Target, an MFS transporter from Alphaproteobacteria (possibly one domain of it): MPMSEFKSPEQKQSLLGLFNAIYFQIWGILITFMANSVNYTFVLFAETKGHEIALCVPILATALFTMVWGEATLKSQIANIKDASPETRKTNAHKDISGQPYRLLRLMNFGLAFALATSQLSILFS

Starting design, a 65-residue minibinder: EEEEEKEKEKEILDKFEKIFEFFFEFFKFQVKASKDPKIALLTFILQFFKFFQFKYNIDIAKSLI

This is the structural model for those sequences.
Amino acid sequence: MPMSEFKSPEQKQSLLGLFNAIYFQIWGILITFMANSVNYTFVLFAETKGHEIALCVPILATALFTMVWGEATLKSQIANIKDASPETRKTNAHKDISGQPYRLLRLMNFGLAFALATSQLSILFS
Amino acid sequence: EEEEEKEKEKEILDKFEKIFEFFFEFFKFQVKASKDPKIALLTFILQFFKFFQFKYNIDIAKSLI
């Protein structure tokens, strides 16, 4: 009996919640990568003398967005793991996402945001 | 119906990978164009960690499909 081909509404909603949480995190990673690339372009190649404060704004905004959005999406993943349907909890997908080291991922999110901002500010004021 | 949903999810992830690869190639060009090799190396290492973060989350998302 191919029970894996037919999912209950509760299992579908649970799986969609998990996927959407990851989907929004991936968007955050992409947006911040692009923002950091733009920030690096300005500090590496533009004439920044006399404009340091103005360039601090996008650098700090990018770091703040990375920290806030990354934290929010990691919390959303944890919530969806806890609220998963009984059928979803039996899947390998749920085991994979539940097995992530969320404390480490949260620390890496903050650490990477801080390191990128610090690097860009260091170049800016060098 | 369900197969169509899985195909849409796969298509979304594929588009993410293509977009990120495009921007990562652009980023590599920016690093290559930098005149200071120490700054270029640090810049590359930090943005490479963002790329690794991206690939990690893409792999997790694929496991949900």

The structures and the binding outcomes described here are all computed from models, not measured, so each one is a prediction.

## Variant 1: I12K and A61S

I12K, on the binder's first helix, is paired with A61S, near the end of its second. The variant is much less likely to bind, by the model, and the starting design remains the current lead. In the lead, I12 lies against the target's Y23 and A61 against the target's I22, both nonpolar contacts. With the two substitutions in place, the model no longer settles on a reliable placement for the binder, so there are no new contacts to compare. A likely reason is that lysine brings a positive charge to a spot where a greasy side chain met an aromatic ring. The serine changes much less, but the pair was modelled together, so neither substitution can be blamed alone.

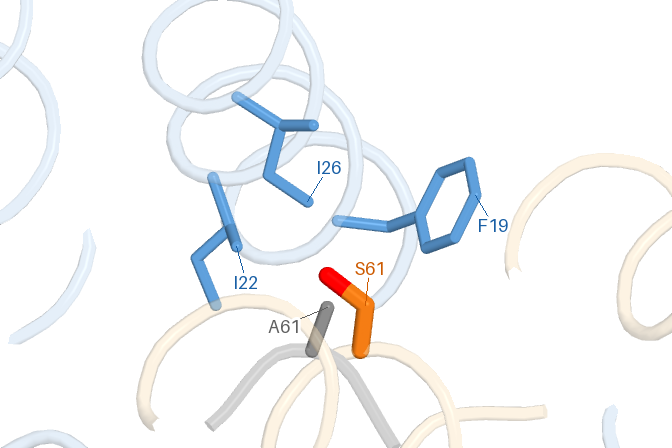
Close-up of A61S, with the old side chain gray, the new one orange and the target's F19, I22 and I26 blue. Only one of the repeated predictions is pictured each time, with dashes for its possible hydrogen bonds; the text follows the consensus of the predictions, so the two can differ.

## Variant 2: Y56F

Y56F removes a single hydroxyl group from the middle of the binder's second helix. Predicted affinity is far lower, and the starting design stays in the lead. Y56 hydrogen-bonds to the target's Q100 and also rests against it. F56 still touches Q100 and reaches the target's D96, but the hydrogen bond is gone. The loss probably matters because a phenyl ring has nothing polar to offer a glutamine. Contacts elsewhere shift too: the binder's E2 loses its salt bridge with the target's K7, and L13 leaves the target's F19. The hydroxyl may therefore not account for the whole drop.

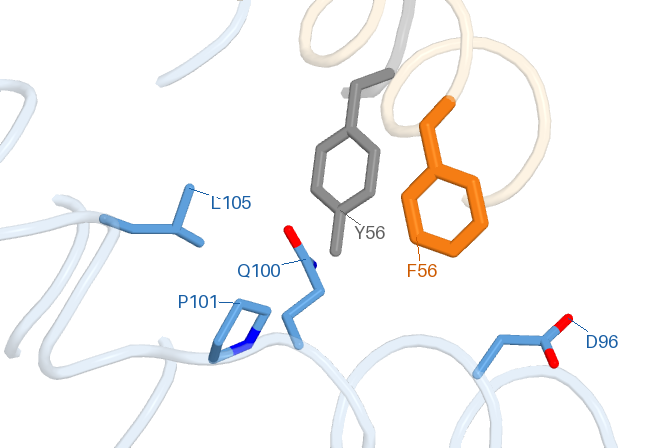
Close-up of Y56F beside the target's D96, Q100, P101 and L105.

## Variant 3: Q47N

Q47N keeps the amide group on the second helix but shortens the side chain that carries it. The substitution is computed to be unfavorable, and the starting design is kept. Q47 does several jobs at once: its side chain hydrogen-bonds to the backbone of the target's F33 and to S37, while also lying against F33, Y40 and L116. N47 retains only the contact with F33. The shorter side chain probably cannot reach the same partners. The binder also shifts in its modelled placement, so some of the change may come from that movement.

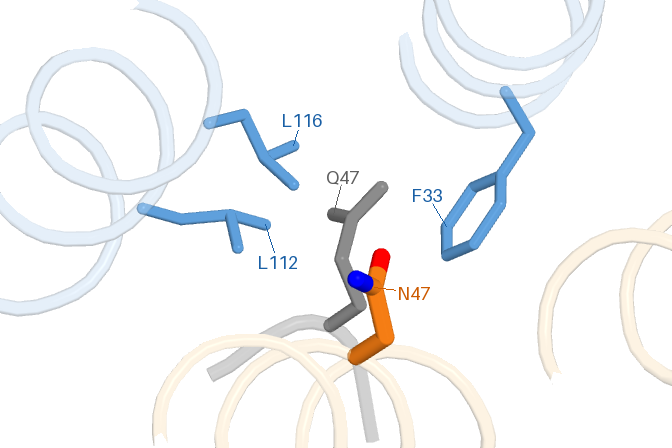
Close-up of Q47N, the old binder laid onto the new pose, with the target's F33, L112 and L116.

## Variant 4: F20M

F20M replaces an aromatic side chain on the first helix with a flexible, nonpolar one. Predicted binding is stronger, so F20M is carried forward and this variant becomes the current lead. The direct contacts hardly explain the gain: M20 touches the target's L30 and F33, just as F20 did. Nearby, the binder's K50 picks up contacts with the target's I29 and T32 and gives up L116. Methionine's flexibility may let it settle more easily between the two target side chains, though the contact list alone cannot show this.

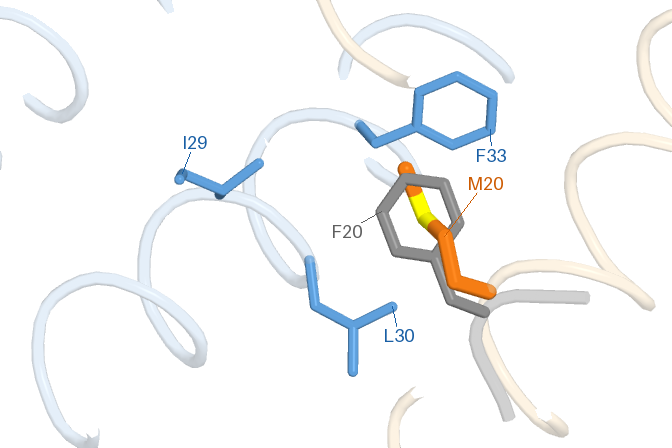
Close-up of F20M against the target's I29, L30 and F33.

## Variant 5: E1M and L46Y

E1M sits at the binder's loose front end, and L46Y in the middle of its second helix. Predicted affinity is essentially unchanged, so the F20M design remains the lead. Position 1 has no steady contact with the target before or after. L46 lies on the target's A115 and L116; the larger Y46 spreads over M108, G111, L112 and A115 instead. Tyrosine is still largely nonpolar, which may be why it is tolerated on this greasy patch. The whole binder shifts in the model, so the old and new contacts are not a like-for-like exchange.

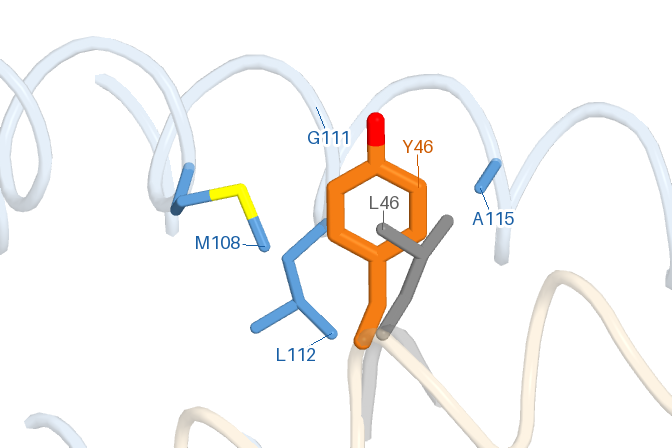
Close-up of L46Y, the old binder laid onto the new pose, with the target's M108, G111, L112 and A115.

## Variant 6: E9D and Y56E

E9D shortens an acidic side chain on the first helix, while Y56E swaps the second helix's tyrosine for an acid. This variant is less likely to bind, by the model, and the F20M design is retained. D9 keeps its predecessor's contact with the target's F19. E56, by contrast, loses the hydrogen bond to the target's Q100 and the contact with L105, and only grazes Q100. A small charged group probably makes a poor stand-in for a broad aromatic ring here. The binder's Q47 also loses its hydrogen bond to the backbone of the target's F33, and the pairing leaves the share of each substitution open.

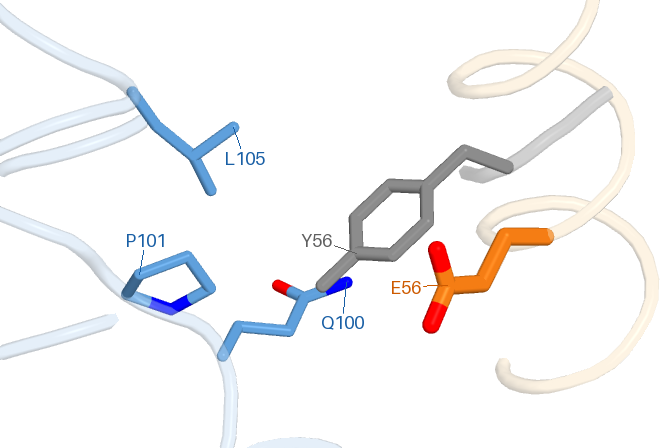
Close-up of Y56E beside the target's Q100, P101 and L105.

## Variant 7: E2R and I19T

E2R reverses a charge near the start of the first helix, and I19T trades a nonpolar side chain further along it for a smaller, polar one. The model sees no real difference in binding, and the lead does not change. E2 forms a salt bridge with the target's K7, whereas R2 places a second positive charge beside that lysine. T19 still touches the target's L30, as I19 did. Like charges repel, so a penalty might be expected; its absence suggests that this salt bridge adds little to predicted affinity.

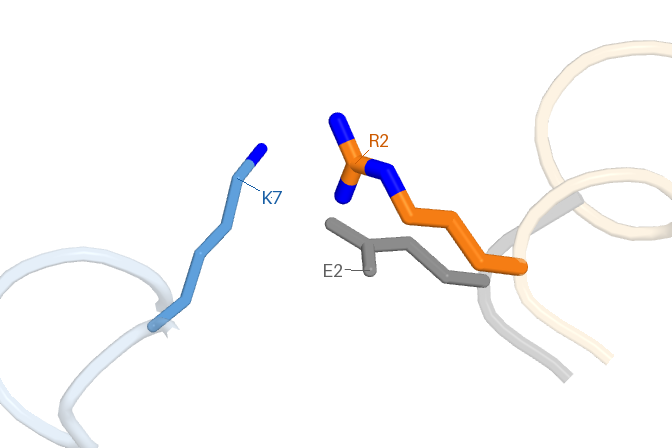
Close-up of E2R beside the target's K7.

## Variant 8: F27N and F49I

F27N puts a polar side chain on the first helix, and F49I puts a smaller nonpolar one on the second. Together they are computed to be favorable, and both join F20M in the new lead. N27 keeps F27's contact with the target's F33 and adds a hydrogen bond to S37. I49 stays on the target's L112, as F49 did. The new polar partnership with S37 is a plausible source of the gain, but the two substitutions are not separated. The binder's Y56 loses its hydrogen bond to the target's Q100 in this model, so that bond is not indispensable in every version of the design.

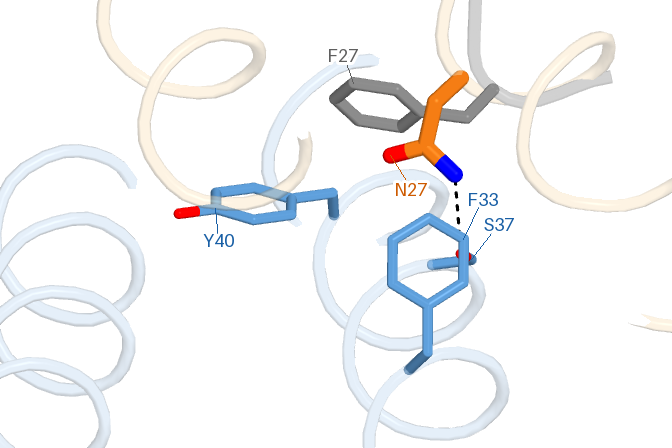
Close-up of F27N with the target's F33, S37 and Y40.

## Variant 9: F26P and L46A

F26P introduces a proline within the first helix, and L46A trims a side chain on the second. Predicted binding is far weaker, and the lead from variant 8 stands. In that lead, F26 touches the target's S37, while L46 covers L112, A115 and L116. The altered binder has no dependable modelled placement, so its contacts cannot be read. Proline tends to break helices, which could be enough to upset the first one. Alanine would also leave much less nonpolar surface at position 46, and the variant cannot say which change does more harm.

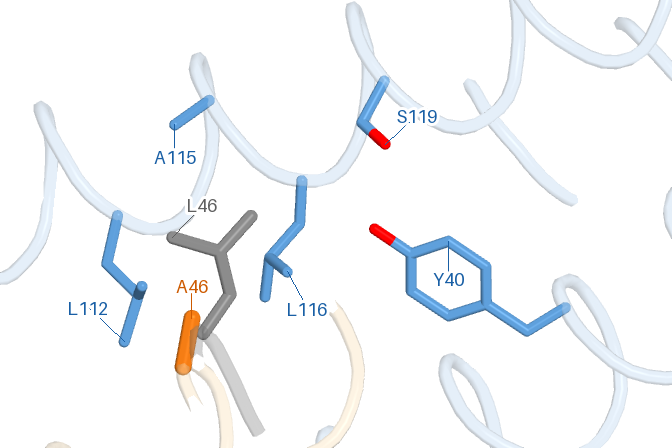
Close-up of L46A with the target's Y40, L112, A115, L116 and S119.

## Variant 10: L46F and I60L

L46F and I60L both exchange one nonpolar side chain for another on the second helix. Predicted affinity holds level, and the lead is unchanged. F46 covers the same target residues as L46: L112, A115 and L116. L60 keeps the contact with the target's I22 but loses those with I97 and Q100, while the binder's L64 picks up I97. The nonpolar character of both positions is preserved, which probably explains why so little changes.

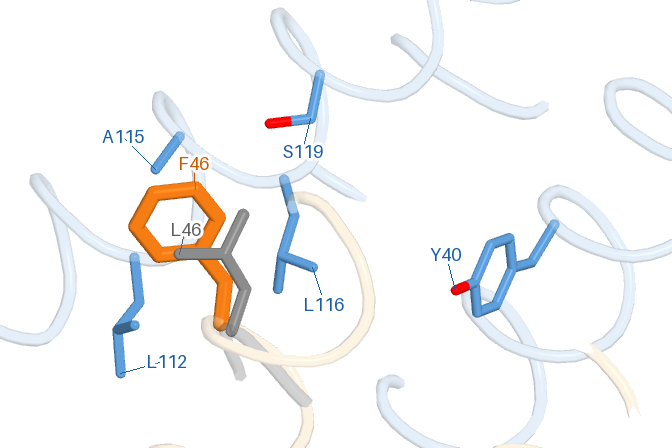
Close-up of L46F with the target's Y40, L112, A115, L116 and S119.

## Variant 11: I39V and L46K

I39V makes a slight trim at the start of the second helix, and L46K places a positive charge further along it. The pair is computed to be highly unfavorable, and the lead stays put. I39 touches the target's I123, and L46 sits on L112, A115 and L116. The model finds no trustworthy placement for the changed binder. The lysine is the more likely culprit, since a charge is costly to bury among nonpolar side chains and valine closely resembles isoleucine, but the pair does not prove it.

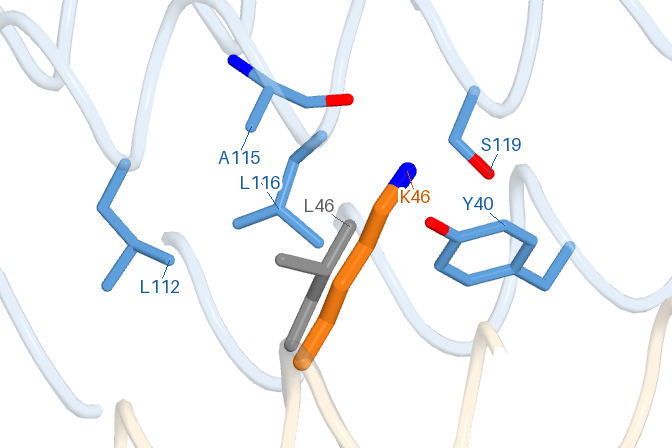
Close-up of L46K, the variant laid onto the earlier design's pose, with the target's Y40, L112, A115, L116 and S119.

## Variant 12: F16M and I39K

F16M changes an aromatic side chain on the first helix to a flexible one, and I39K puts a charged side chain at the start of the second. The variant is more likely to bind, by the model; both substitutions are carried forward, and it becomes the current lead. M16 keeps the target's I26, W27 and L30 but gives up Y23, which the binder's L13 now touches. K39 leaves the target's I123 and hydrogen-bonds to S126. That new polar contact may help, though the gain belongs to the pair.

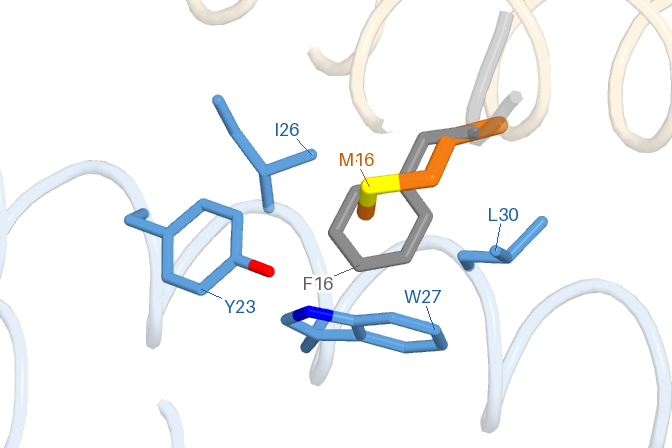
Close-up of F16M with the target's Y23, I26, W27 and L30.

## Variant 13: F26L and L42M

F26L, on the first helix, and L42M, on the second, each keep a nonpolar side chain. Predicted binding is neither stronger nor weaker to any real degree, so the lead remains. F26 only brushes the target's S37 and T41, and L26 has no steady contact at all. M42 stays against the target's S119, as L42 did. With so little contact at position 26 to begin with, there was probably little to lose.

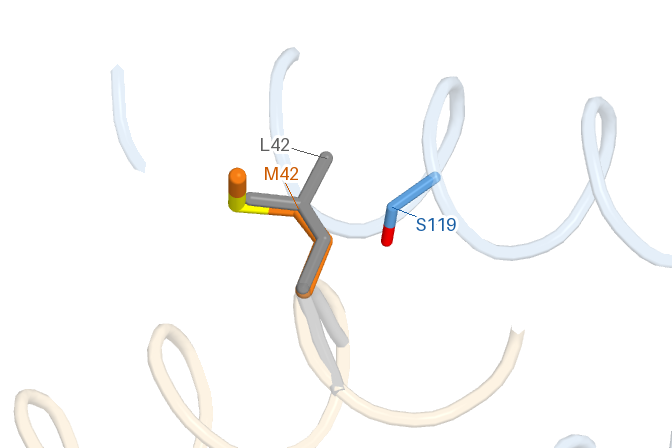
Close-up of L42M beside the target's S119.

## Variant 14: D36H

D36H changes an acidic residue in the loop between the helices. The substitution is computed to be neutral, and the lead carries on as before. Neither D36 nor H36 has a steady contact with the target, so the result is unsurprising: a side chain that stays clear of the interface has little direct say in binding.

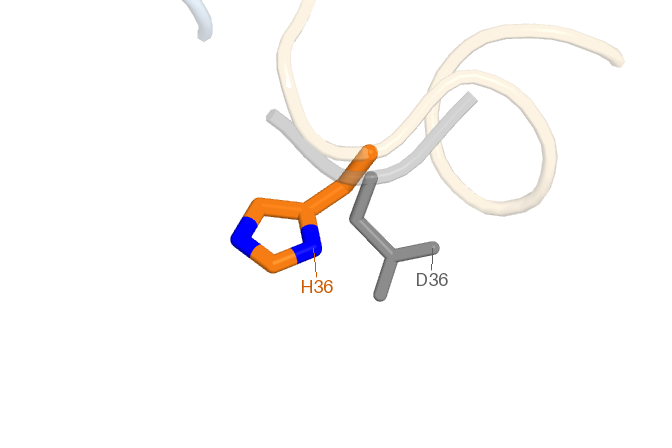
Close-up of D36H, with no target residue near enough to be drawn.

## Variant 15: F51Q

F51Q replaces an aromatic side chain on the second helix with a polar one. Predicted affinity stays about where it was, and the lead is not replaced. F51 rests on the target's F33, while Q51 scarcely meets it. Meanwhile, the binder's Y56 regains contact with the target's Q100, and L64 gains A93. The contact made by F51 seems to contribute little, perhaps because several other binder residues also cover F33.

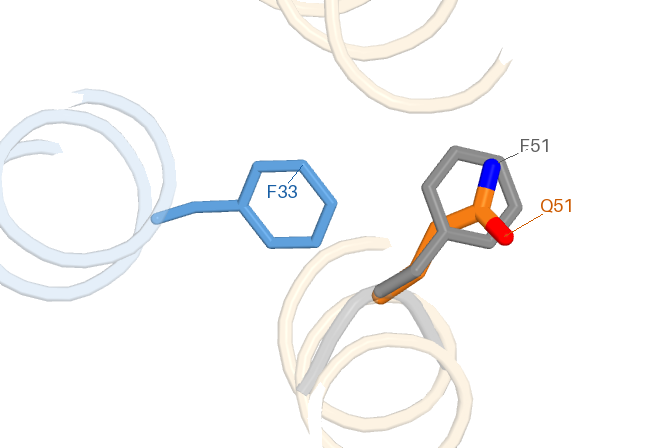
Close-up of F51Q beside the target's F33.

## Variant 16: Q47E

Q47E keeps nearly the same side-chain size on the second helix but replaces a neutral amide with a negative charge. Predicted binding is weaker, and the lead is kept. Q47's side chain hydrogen-bonds to the backbone of the target's F33 and to S37, and it touches F33, N36 and L116. E47 keeps only the contact with F33. Since size barely changes, the added charge is the likely problem. The binder's Q30 gains a hydrogen bond to the backbone of the target's T41, but this does not make up the difference.

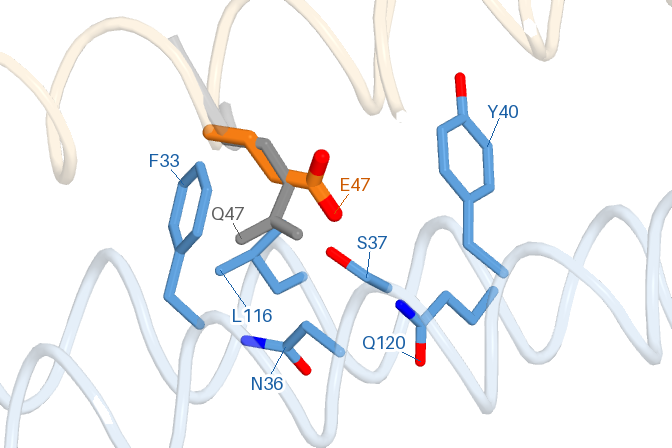
Close-up of Q47E with the target's F33, N36, S37, Y40, L116 and Q120.

## Variant 17: Q53M and F54Y

Q53M and F54Y alter neighboring positions on the second helix. Predicted affinity is lower, and the lead from variant 12 is retained. Q53 barely meets the target's I29 and L112, while M53 moves onto M108. Y54 keeps both of F54's contacts, I26 and I29. The local contacts therefore do not explain the decline. One possibility is that tyrosine's added hydroxyl sits poorly beside two nonpolar residues, but the pair leaves this unresolved.

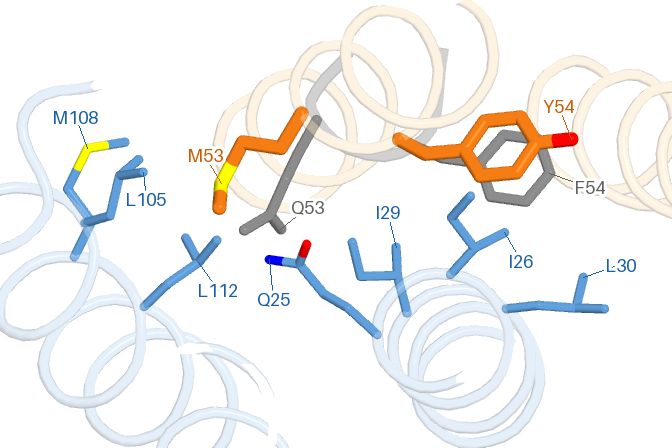
Close-up of F54Y and Q53M with the target's Q25, I26, I29, L30, L105, M108 and L112.

## The best design

The best design overall is the lead from variant 12, which carries F16M, F20M, F27N, I39K and F49I. Its predicted affinity is far higher than that of the starting design.

Final design: EEEEEKEKEKEILDKMEKIMEFFFEFNKFQVKASKDPKKALLTFILQFIKFFQFKYNIDIAKSLI

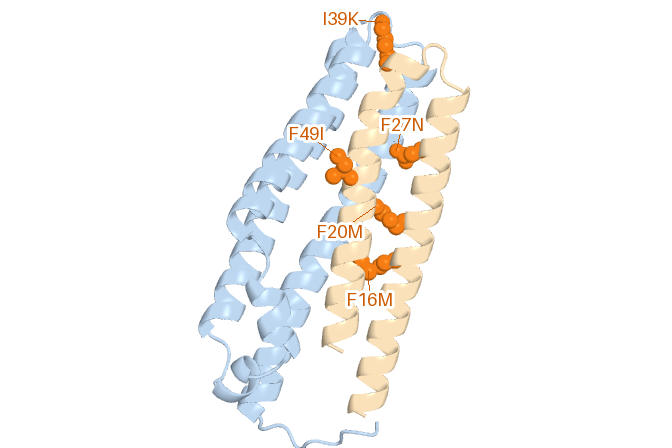
The whole final complex, with the target pale blue, the binder pale orange and the side chains that differ from the start shown as orange spheres.

## What this target wants from a binder

The predictions favor two helices that lay nonpolar side chains along the target's greasy surface, with a few well-placed polar groups among them.

Position 47 gives the clearest lesson. It wants glutamine: both the shorter asparagine and the charged glutamate, each tried alone, lose hydrogen bonds and lower predicted affinity. Position 56 favors tyrosine. Phenylalanine alone is much worse, and glutamate does poorly as part of a pair. The hydrogen bond to the target's Q100 cannot be the whole story, because the best design lacks it.

Position 46 faces the target's L112, A115 and L116 and appears to want a sizable nonpolar side chain. Leucine, phenylalanine and tyrosine all appear in designs that hold level, while alanine and lysine appear in pairs that fail badly.

On the first helix, methionine is favored at position 20, and at position 16 in company with K39. Asparagine at 27, beside the target's S37, and lysine at 39, beside S126, suggest that polar side chains pay off where the target offers a polar partner, though each arrived with another substitution.

The predictions advise against a proline within the first helix and a lysine at position 12, with the caution that both were tested only in pairs. Positions 53 and 54 are also best left alone, for reasons the contacts do not reveal. There is more freedom at 36 and 51, where single substitutions change little, and probably at 1, 2 and 26.